Target, a peptidyl-prolyl cis-trans isomerase from Arenimonas (possibly one domain of it): MRLRYLMLLSALVLSSPLSAATGLEPAARALPVAERLLPPDNLRLPPANAVRTASGLRYVVLQAGKGGRQPLPTDTVEIDYIGWDFQGRAFDSTLPRGAPSKFPLTGLIKGWQEGVPLMRTGDTFRFWIPGKLAYDGLPGGDTPKGNLVFDVTLHAVVQEP

Starting binder, a nanobody: QVQLVETGGGLVQPGGSLRLSCTASGFTLRIYINTWYRQAPGKQRELVAVISSGDGATNYTDSVRGRFTISRDNTKNMVYLQMNSLKPEDTAVYYCNVFGSKSWGQGTQVTVSS

Predicted complex (target, then binder):
């Protein structure tokens, strides 16, 4: 249950027709050039211009969109992302799935629940998320503990009826 | 220190098959996104295949899609690359890694030639 949310809604995609019979599966979206996907040099120390929120979350804007909609905390969002531990090892990403994922914000780690609503559609942010806002204190051995870094691109805000 | 070892390379004729293996010691591959890269002579290293942690979703560069299959055996802590319908342009040194790691093994040479 919580692990399902922490794996960024793998359960929400489990019934998705995306994996089905088409051969157009998410893998049709080709892998990007590998150098663009390497962990940033600033994994351990955010740059001086990073915004720090009251919770200890820090972020920078890597790419601003065209000023689209900002999600509410109760919204479902469609995103691309990659997450690294402080050793630069990628532990989760939409890249292997070949398509963005849709997540209700209420099911995500605390750092995303705060951070993604700061974005507007089209934005790409880098977040430095303290472990207390990520997987620290949660059960399970298959999640990375400690401080994490994510690059997140917000493609769309999907408001549930 | 890097503790990933690539094996299974060799010389094969066009249209042939090879299976590469990646072994790991000292850490658990299933927690991370696992990758295969290749580097042909005089070219930059390129990402070839990726397999997600957890659900095992896979993706490939277009030049190998439908011919190569990445897989993982969590019990053996191993990652594989099954390469079918090999072409001369697949000739390269193949490397496995955890995505994002800057530490590389020796790789394994794949040569496709008649």
């Amino acid at each position: 249950m919580r692990l399902r949310y922490l794996m960024l809604l793998s359960a929400l995609v489990l019934s998705s027709p995306l994996s089905a019979a088409t051969g157009l599966e998410p893998a049709a979206r080709a892998l990007p050039v590998a150098e663009r996907l390497l962990p940033p040099d600033n994994l351990r120390l955010p740059p001086a211009n990073a915004v720090r929120t009251a919770s200890g979350l820090r972020y920078v804007v890597l790419q601003a969109g065209k000023g689209g909609r900002q999600p509410l905390p109760t919204d479902t969002v469609e995103i691309d992302y990659i997450g690294w531990d402080f050793q630069g090892r990628a532990f989760d990403s939409t890249l292997p799935r070949g398509a963005p994922s849709k997540f209700p914000l209420t099911g995500l780690i605390k750092g995303w629940q705060e951070g993604v609503p700061l974005m507007r559609t089209g934005d790409t942010f880098r977040f430095w998320i303290p472990g207390k806002l990520a997987y620290d204190g949660l059960p399970g051995g298959d999640t990375p503990k400690g401080n994490l870094v994510f690059d997140v691109t917000l493609h769309a805000v999907v408001q549930e009826p | 220190q890097v503790q990933l070892v690539e094996t299974g390379g060799g010389l094969v004729q066009p249209g042939g098959s090879l299976r590469l293996s990646c072994t790991a010691s000292g850490f658990t591959l299933r927690i991370y996104i696992n990758t295969w890269y290749r580097q042909a002579p005089g070219k930059q290293r390129e990402l070839v295949a990726v397999i997600s942690s957890g659900d095992g979703a896979t993706n490939y560069t277009d030049s190998v899609r439908g011919r190569f299959t990445i897989s993982r055996d969590n019990t053996k802590n191993m990652v594989y690359l099954q390469m079918n319908s090999l072409k001369p342009e697949d000739t390269a040194v193949y490397y496995c890694n955890v995505f994002g790691s800057k530490s590389w093994g020796q790789g394994t040479q794949v040569t496709v030639s008649s």

The site on the target includes strand residues Asp85 and Phe91 to Ser93, and the loop from Gly88 to Ala90. Around them lie helical Val33, Ala34, Leu37, Pro96 and Arg97, and a loop carrying Asp142 and Pro144. Numbering is sequential along each chain, not by an antibody scheme. Nobody has measured binding here: every structure and outcome is computed.

Step 1 is Tyr32Ser in the binder's CDR1. The tyrosine hydrogen-bonds to target Asp85 and packs against Arg89 and Phe91. The variant is predicted to underperform the starting design badly. Serine only grazes target Arg89, Ala90 and Phe91, probably because it is too short to replace the ring or reach Asp85.

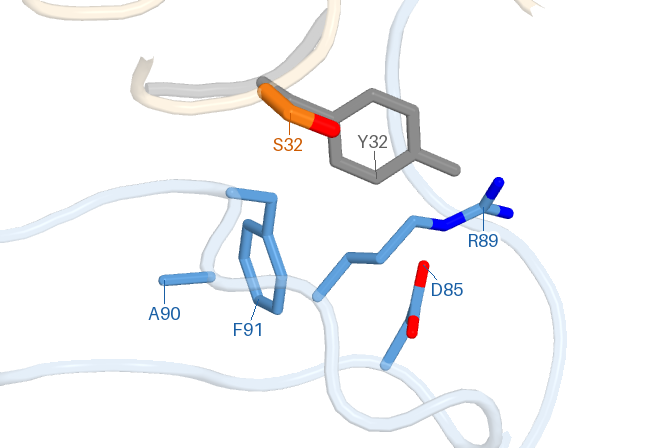
Tyr32Ser beside target Asp85, Arg89 and Phe91, with the old side chain gray, the new one orange and target residues blue. Only one of the repeated predictions is pictured each time, with dashes for its possible hydrogen bonds; the text counts only contacts that most of the models share.

Step 2 is Asn59Trp + Phe99Leu. In CDR2, Asn59 hydrogen-bonds to the backbone of target Arg29 and Leu95 and touches Leu31 and Pro96. In CDR3, Phe99 contacts target Leu37, Ile82, Ala90 and Leu95, and shares a backbone hydrogen bond with Ala90. Predicted binding improves, and this becomes the incumbent, the design that later edits build on.

The pose shifts. Trp59 lies against target Val33 and Pro96, while Leu99 keeps Leu37 and both interactions with Ala90. Binder Leu47 moves from target Leu31 to Ala34, and binder Tyr32 gains a hydrogen bond to target Arg89. The nonpolar surfaces may fit better this way, but neither edit can be credited alone.

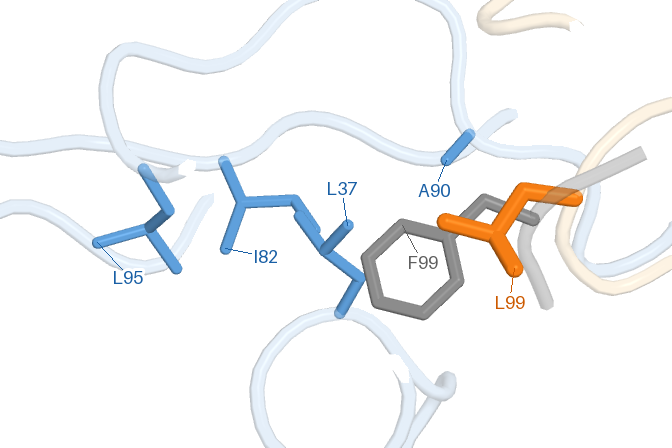
Phe99Leu with target Leu37, Ile82, Ala90 and Leu95.

Step 3 is Ala57Ser + Gly100His. Ala57 in CDR2 rests on target Arg97, and Gly100 in CDR3 just brushes Pro39 and Gly88. The modelled hold on the target is much weaker. Ser57 still meets Arg97, while His100 finds no steady partner. The loop may need glycine's flexibility, though the contacts don't explain the loss.

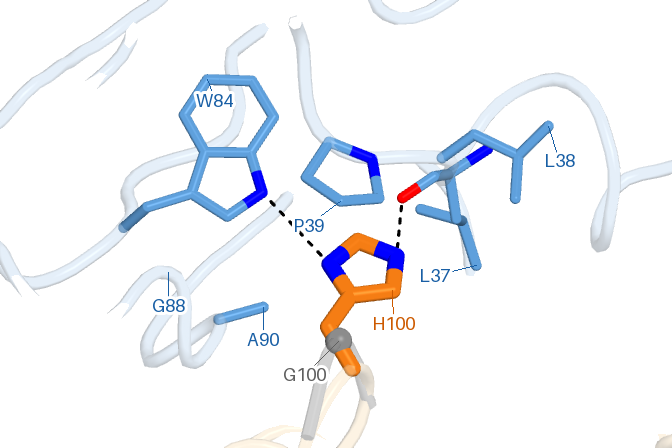
Gly100His near target Pro39, Trp84 and Gly88.

Step 4 is Ile33Asp + Gly100Ala, again replacing that lightly touching glycine. Ile33 in CDR1 packs along target Ala90, Phe91 and Asp92, with a backbone hydrogen bond to Ala90. This is predicted to be a far worse binder than the incumbent, and it has no reliable placement. Putting a carboxylate near target Asp92 is plausibly costly, but losing the glycine could contribute.

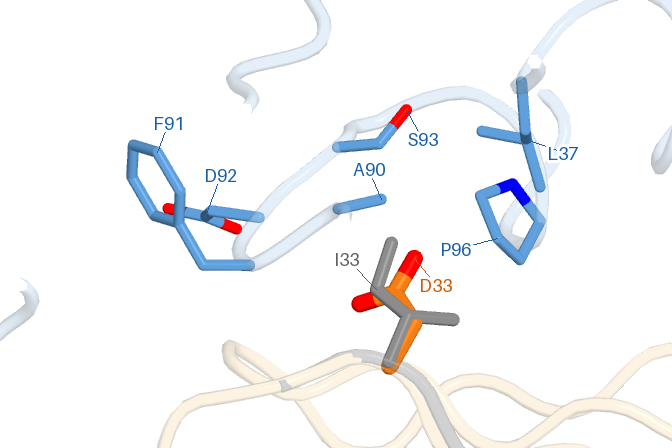
Ile33Asp laid onto the earlier pose, by target Ala90, Phe91 and Asp92.

Step 5 is Tyr32Arg + Ile33Thr, changing both CDR1 residues that cover target Arg89 to Asp92. The computed verdict is a large loss, with the binder's position uncertain. Arginine would bring positive charge close to target Arg89, and threonine offers less nonpolar surface. Either could be responsible.

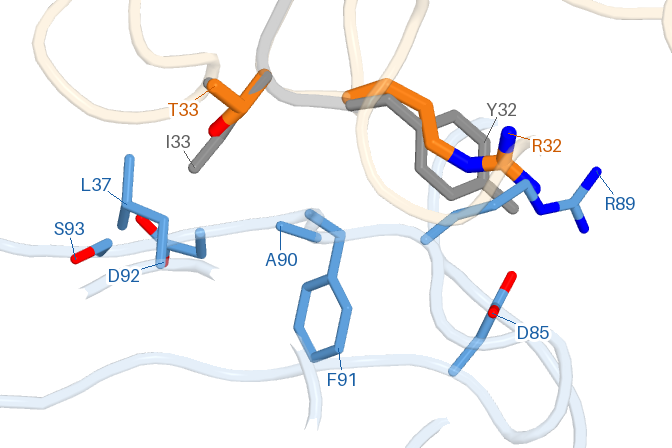
Tyr32Arg + Ile33Thr overlaid on the earlier pose, with target Asp85 and Arg89 to Ser93.

Step 6 is Arg30Gln + Leu99Tyr. Arg30 in CDR1 forms a salt bridge with target Asp142, and Leu99 sits on Leu37 and Ala90. The pair seems to hurt predicted binding severely. Gln30 makes a neutral hydrogen bond to Asp142. Tyr99 keeps leucine's contacts, adds target Ala34 and Leu38, and hydrogen-bonds to the Ala34 backbone. Those additions may not repay the lost charge pair, or tyrosine may itself fit poorly.

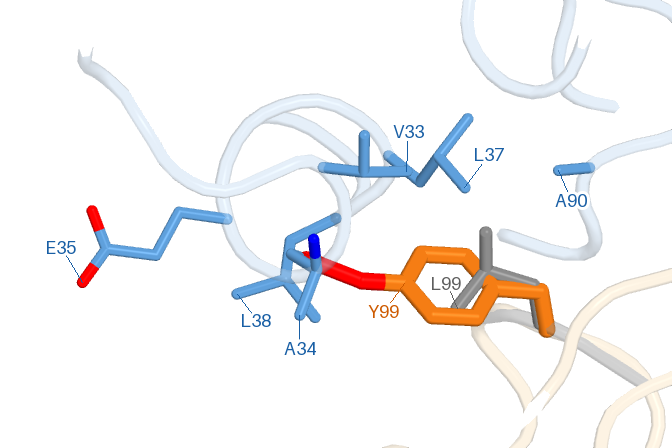
Leu99Tyr among target Ala34, Leu37, Leu38 and Ala90.

Step 7 is Tyr32Arg + Thr58Ile. Tyr32 hydrogen-bonds to target Asp85 and Arg89, whereas Thr58 in CDR2 hardly touches Pro96. The variant is expected to fall far short of the incumbent, and no dependable pose emerges. Since Thr58 is peripheral, the tyrosine's replacement is the likelier cause.

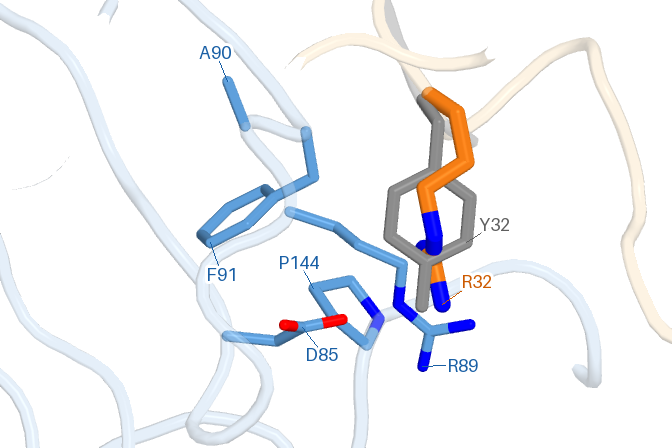
Tyr32Arg with target Asp85, Arg89 and Phe91.

Step 8 is Tyr32Asn + Leu99Tyr, removing the ring on target Arg89 and Phe91 and the leucine on Leu37 and Ala90. Modelled binding is heavily impaired, again without a trustworthy pose. Asparagine can hydrogen-bond but probably cannot match the ring's reach, and the share due to Tyr99 is unknown.

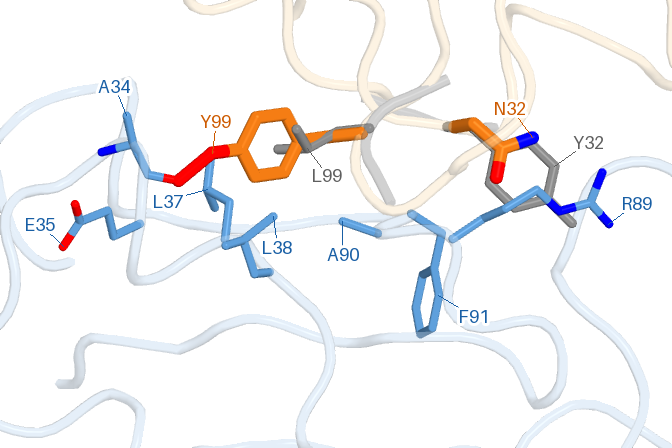
Tyr32Asn + Leu99Tyr around target Leu37, Arg89, Ala90 and Phe91.

Step 9 is Ser53Leu in CDR2, where serine hydrogen-bonds to the backbone of target Phe91. The predicted hold is weaker. Leucine makes only glancing contact with Phe91, so it appears to give up a polar bond for almost no packing.

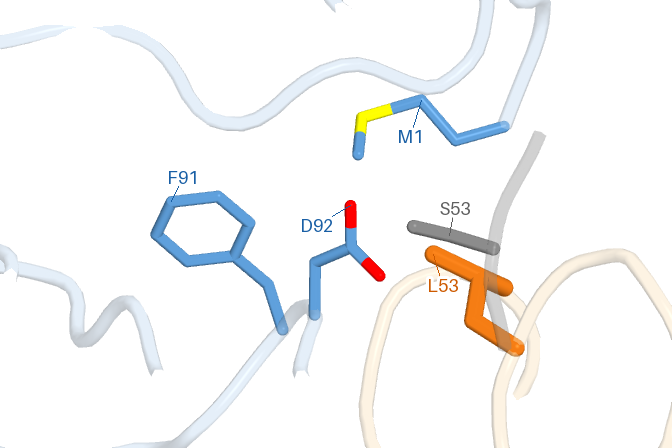
Ser53Leu next to target Phe91 and Asp92.

Step 10 is Asp55Trp, also in CDR2. The aspartate forms a salt bridge with target Arg97. The variant comes out as a worse binder in the prediction. Tryptophan can stack on arginine in principle, but here it makes no lasting contact, so the lost charge pair likely explains the drop.

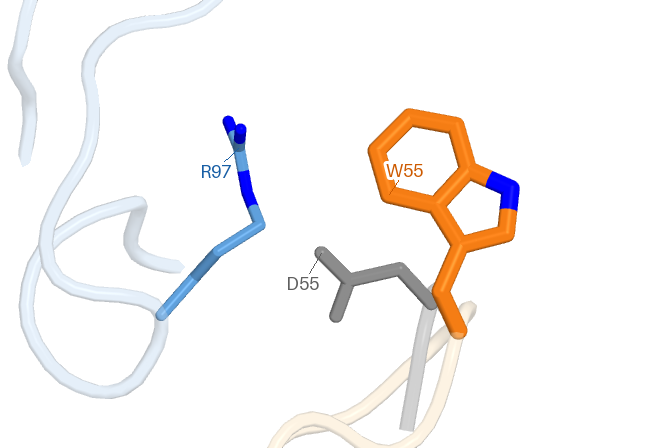
Asp55Trp and target Arg97.

Step 11 is Tyr32Asn + Ser101Asp. Tyr32 engages target Asp85, Arg89 and Phe91, while Ser101 in CDR3 only skims Arg89. The computed call is a large loss. Asp101 packs on Arg89 and forms a salt bridge with it, but Asn32 scarcely touches the target. The new charge pair apparently cannot make up for the tyrosine.

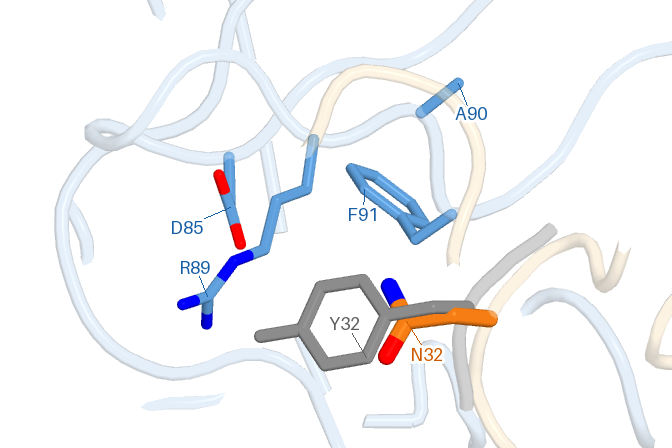
Tyr32Asn facing target Asp85, Arg89 and Phe91.

Step 12 is Ala57Leu + Leu99Arg. The alanine contacts target Arg97, and the leucine contacts Leu37 and Ala90. Together the edits seem to hurt predicted binding greatly, leaving the placement unresolved. A charge on that nonpolar patch is a reasonable suspect, though extra bulk at binder position 57 could also matter.

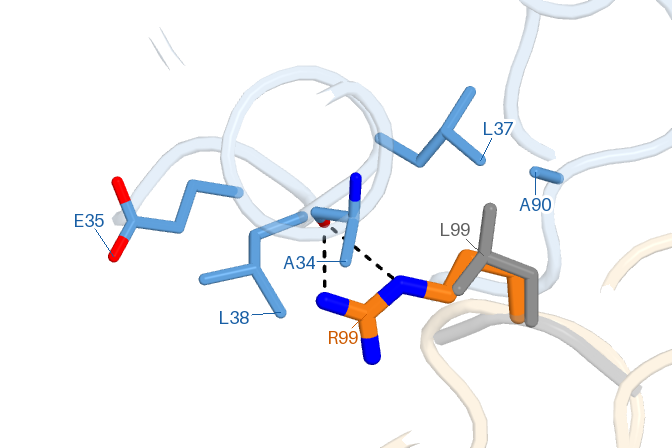
Leu99Arg near target Ala34, Leu37 and Ala90.

Step 13 is Tyr32Ile, replacing the ring that lies on target Arg89 and Phe91 and hydrogen-bonds to Asp85 and Arg89. It is predicted to underperform the incumbent by a wide margin, with no convincing pose. Taken with the serine result, this suggests that neither a hydroxyl nor nonpolar bulk is enough alone.

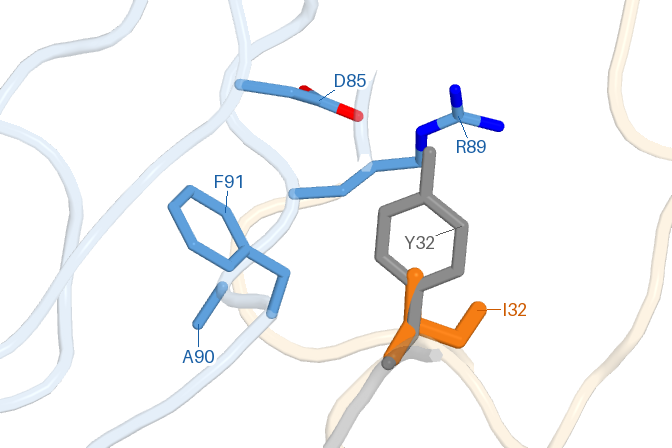
Tyr32Ile with target Asp85, Arg89 and Phe91.

Step 14 is Ile33Leu, at the residue running along target Ala90, Phe91 and Asp92. Computed binding improves, making this the new incumbent. Leucine keeps the same partners and the backbone hydrogen bond to Ala90, so the contacts don't explain the gain. Moving the branch point away from the backbone may ease the fit.

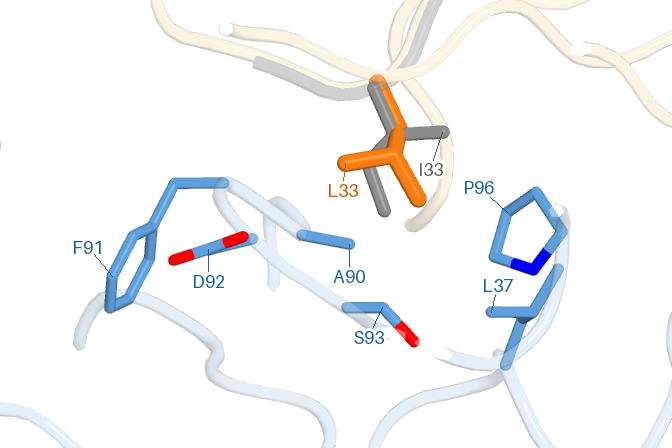
Ile33Leu against target Ala90, Phe91 and Asp92.

Step 15 is Phe27Met + Asn34Met, at two CDR1 positions with no consistent target contact. The modelled hold is stronger, and both edits carry forward. Met27 now packs on target Arg89, and binder Arg30 adds packing to its salt bridge with target Asp142. Flexible methionine may reach where the ring could not. Met34 still has no steady contact, but an indirect contribution is possible.

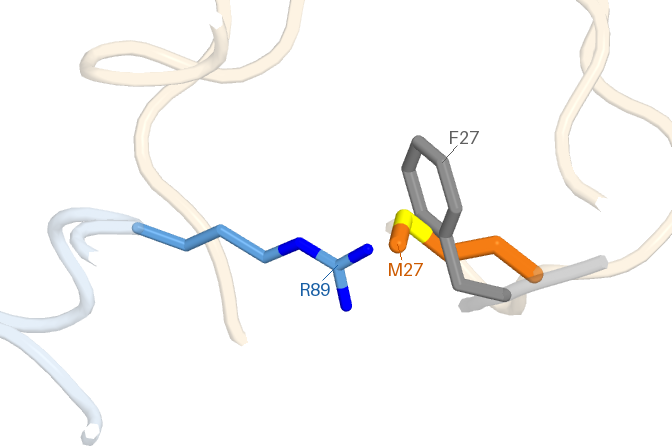
Phe27Met by target Arg89, with the old binder laid onto the new pose.

Step 16 is Ile31Arg + Val98Glu. Ile31 in CDR1 packs on target Asp142 and Pro144, and Val98 in CDR3 on Arg89. The variant is predicted to be a worse binder than the incumbent. Arg31 forms a salt bridge with Asp142 and hydrogen-bonds to its backbone, and Glu98 forms a salt bridge with Arg89. However, the Pro144 contact goes, and binder Val50 leaves target Pro96 as Ala57 picks it up. The new charge pairs may not repay the cost of shedding water and losing nonpolar packing.

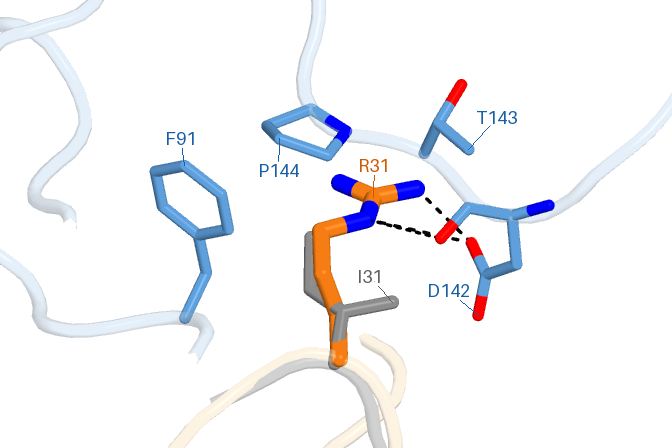
Ile31Arg with target Phe91, Asp142 and Pro144.

The best design overall comes from step 15 and carries Phe27Met + Ile33Leu + Asn34Met + Asn59Trp + Phe99Leu. It is predicted to bind far better than the start, with a confidently modelled interface.

Final sequence: QVQLVETGGGLVQPGGSLRLSCTASGMTLRIYLMTWYRQAPGKQRELVAVISSGDGATWYTDSVRGRFTISRDNTKNMVYLQMNSLKPEDTAVYYCNVLGSKSWGQGTQVTVSS

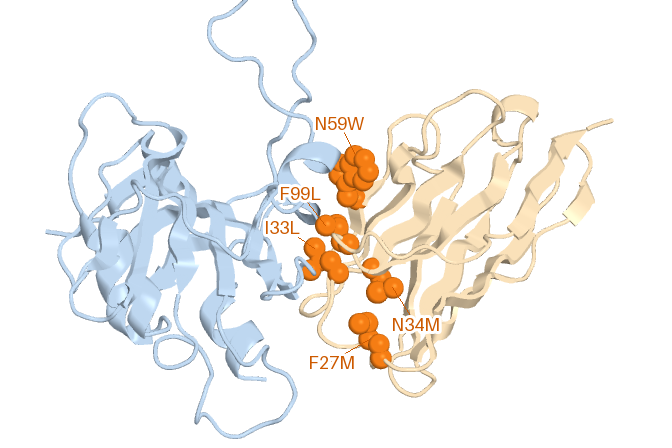
The final complex, target pale blue and binder pale orange, with side chains that differ from the start as orange spheres.

The predictions favor a binder built around target Arg89 to Asp92. Keep tyrosine at binder position 32, with its ring on target Arg89 and Phe91 and its hydrogen bond to Asp85. Binder positions 33 and 99 both make backbone hydrogen bonds to target Ala90. Leucine edges out isoleucine at 33. Leucine at 99, Trp59 over target Val33 and Pro96, and the two methionines have support only as parts of paired edits.

Around that core, the predictions favor binder Ser53 against the target's Phe91 backbone and Asp55 opposite Arg97. Less directly, they support binder Arg30 opposite target Asp142, nonpolar residues at 31 and 98, and leaving Ala57 and Gly100 alone. Avoid trading nonpolar contacts for polar or charged side chains, and treat extra salt bridges cautiously, since both variants that add them are predicted to bind worse.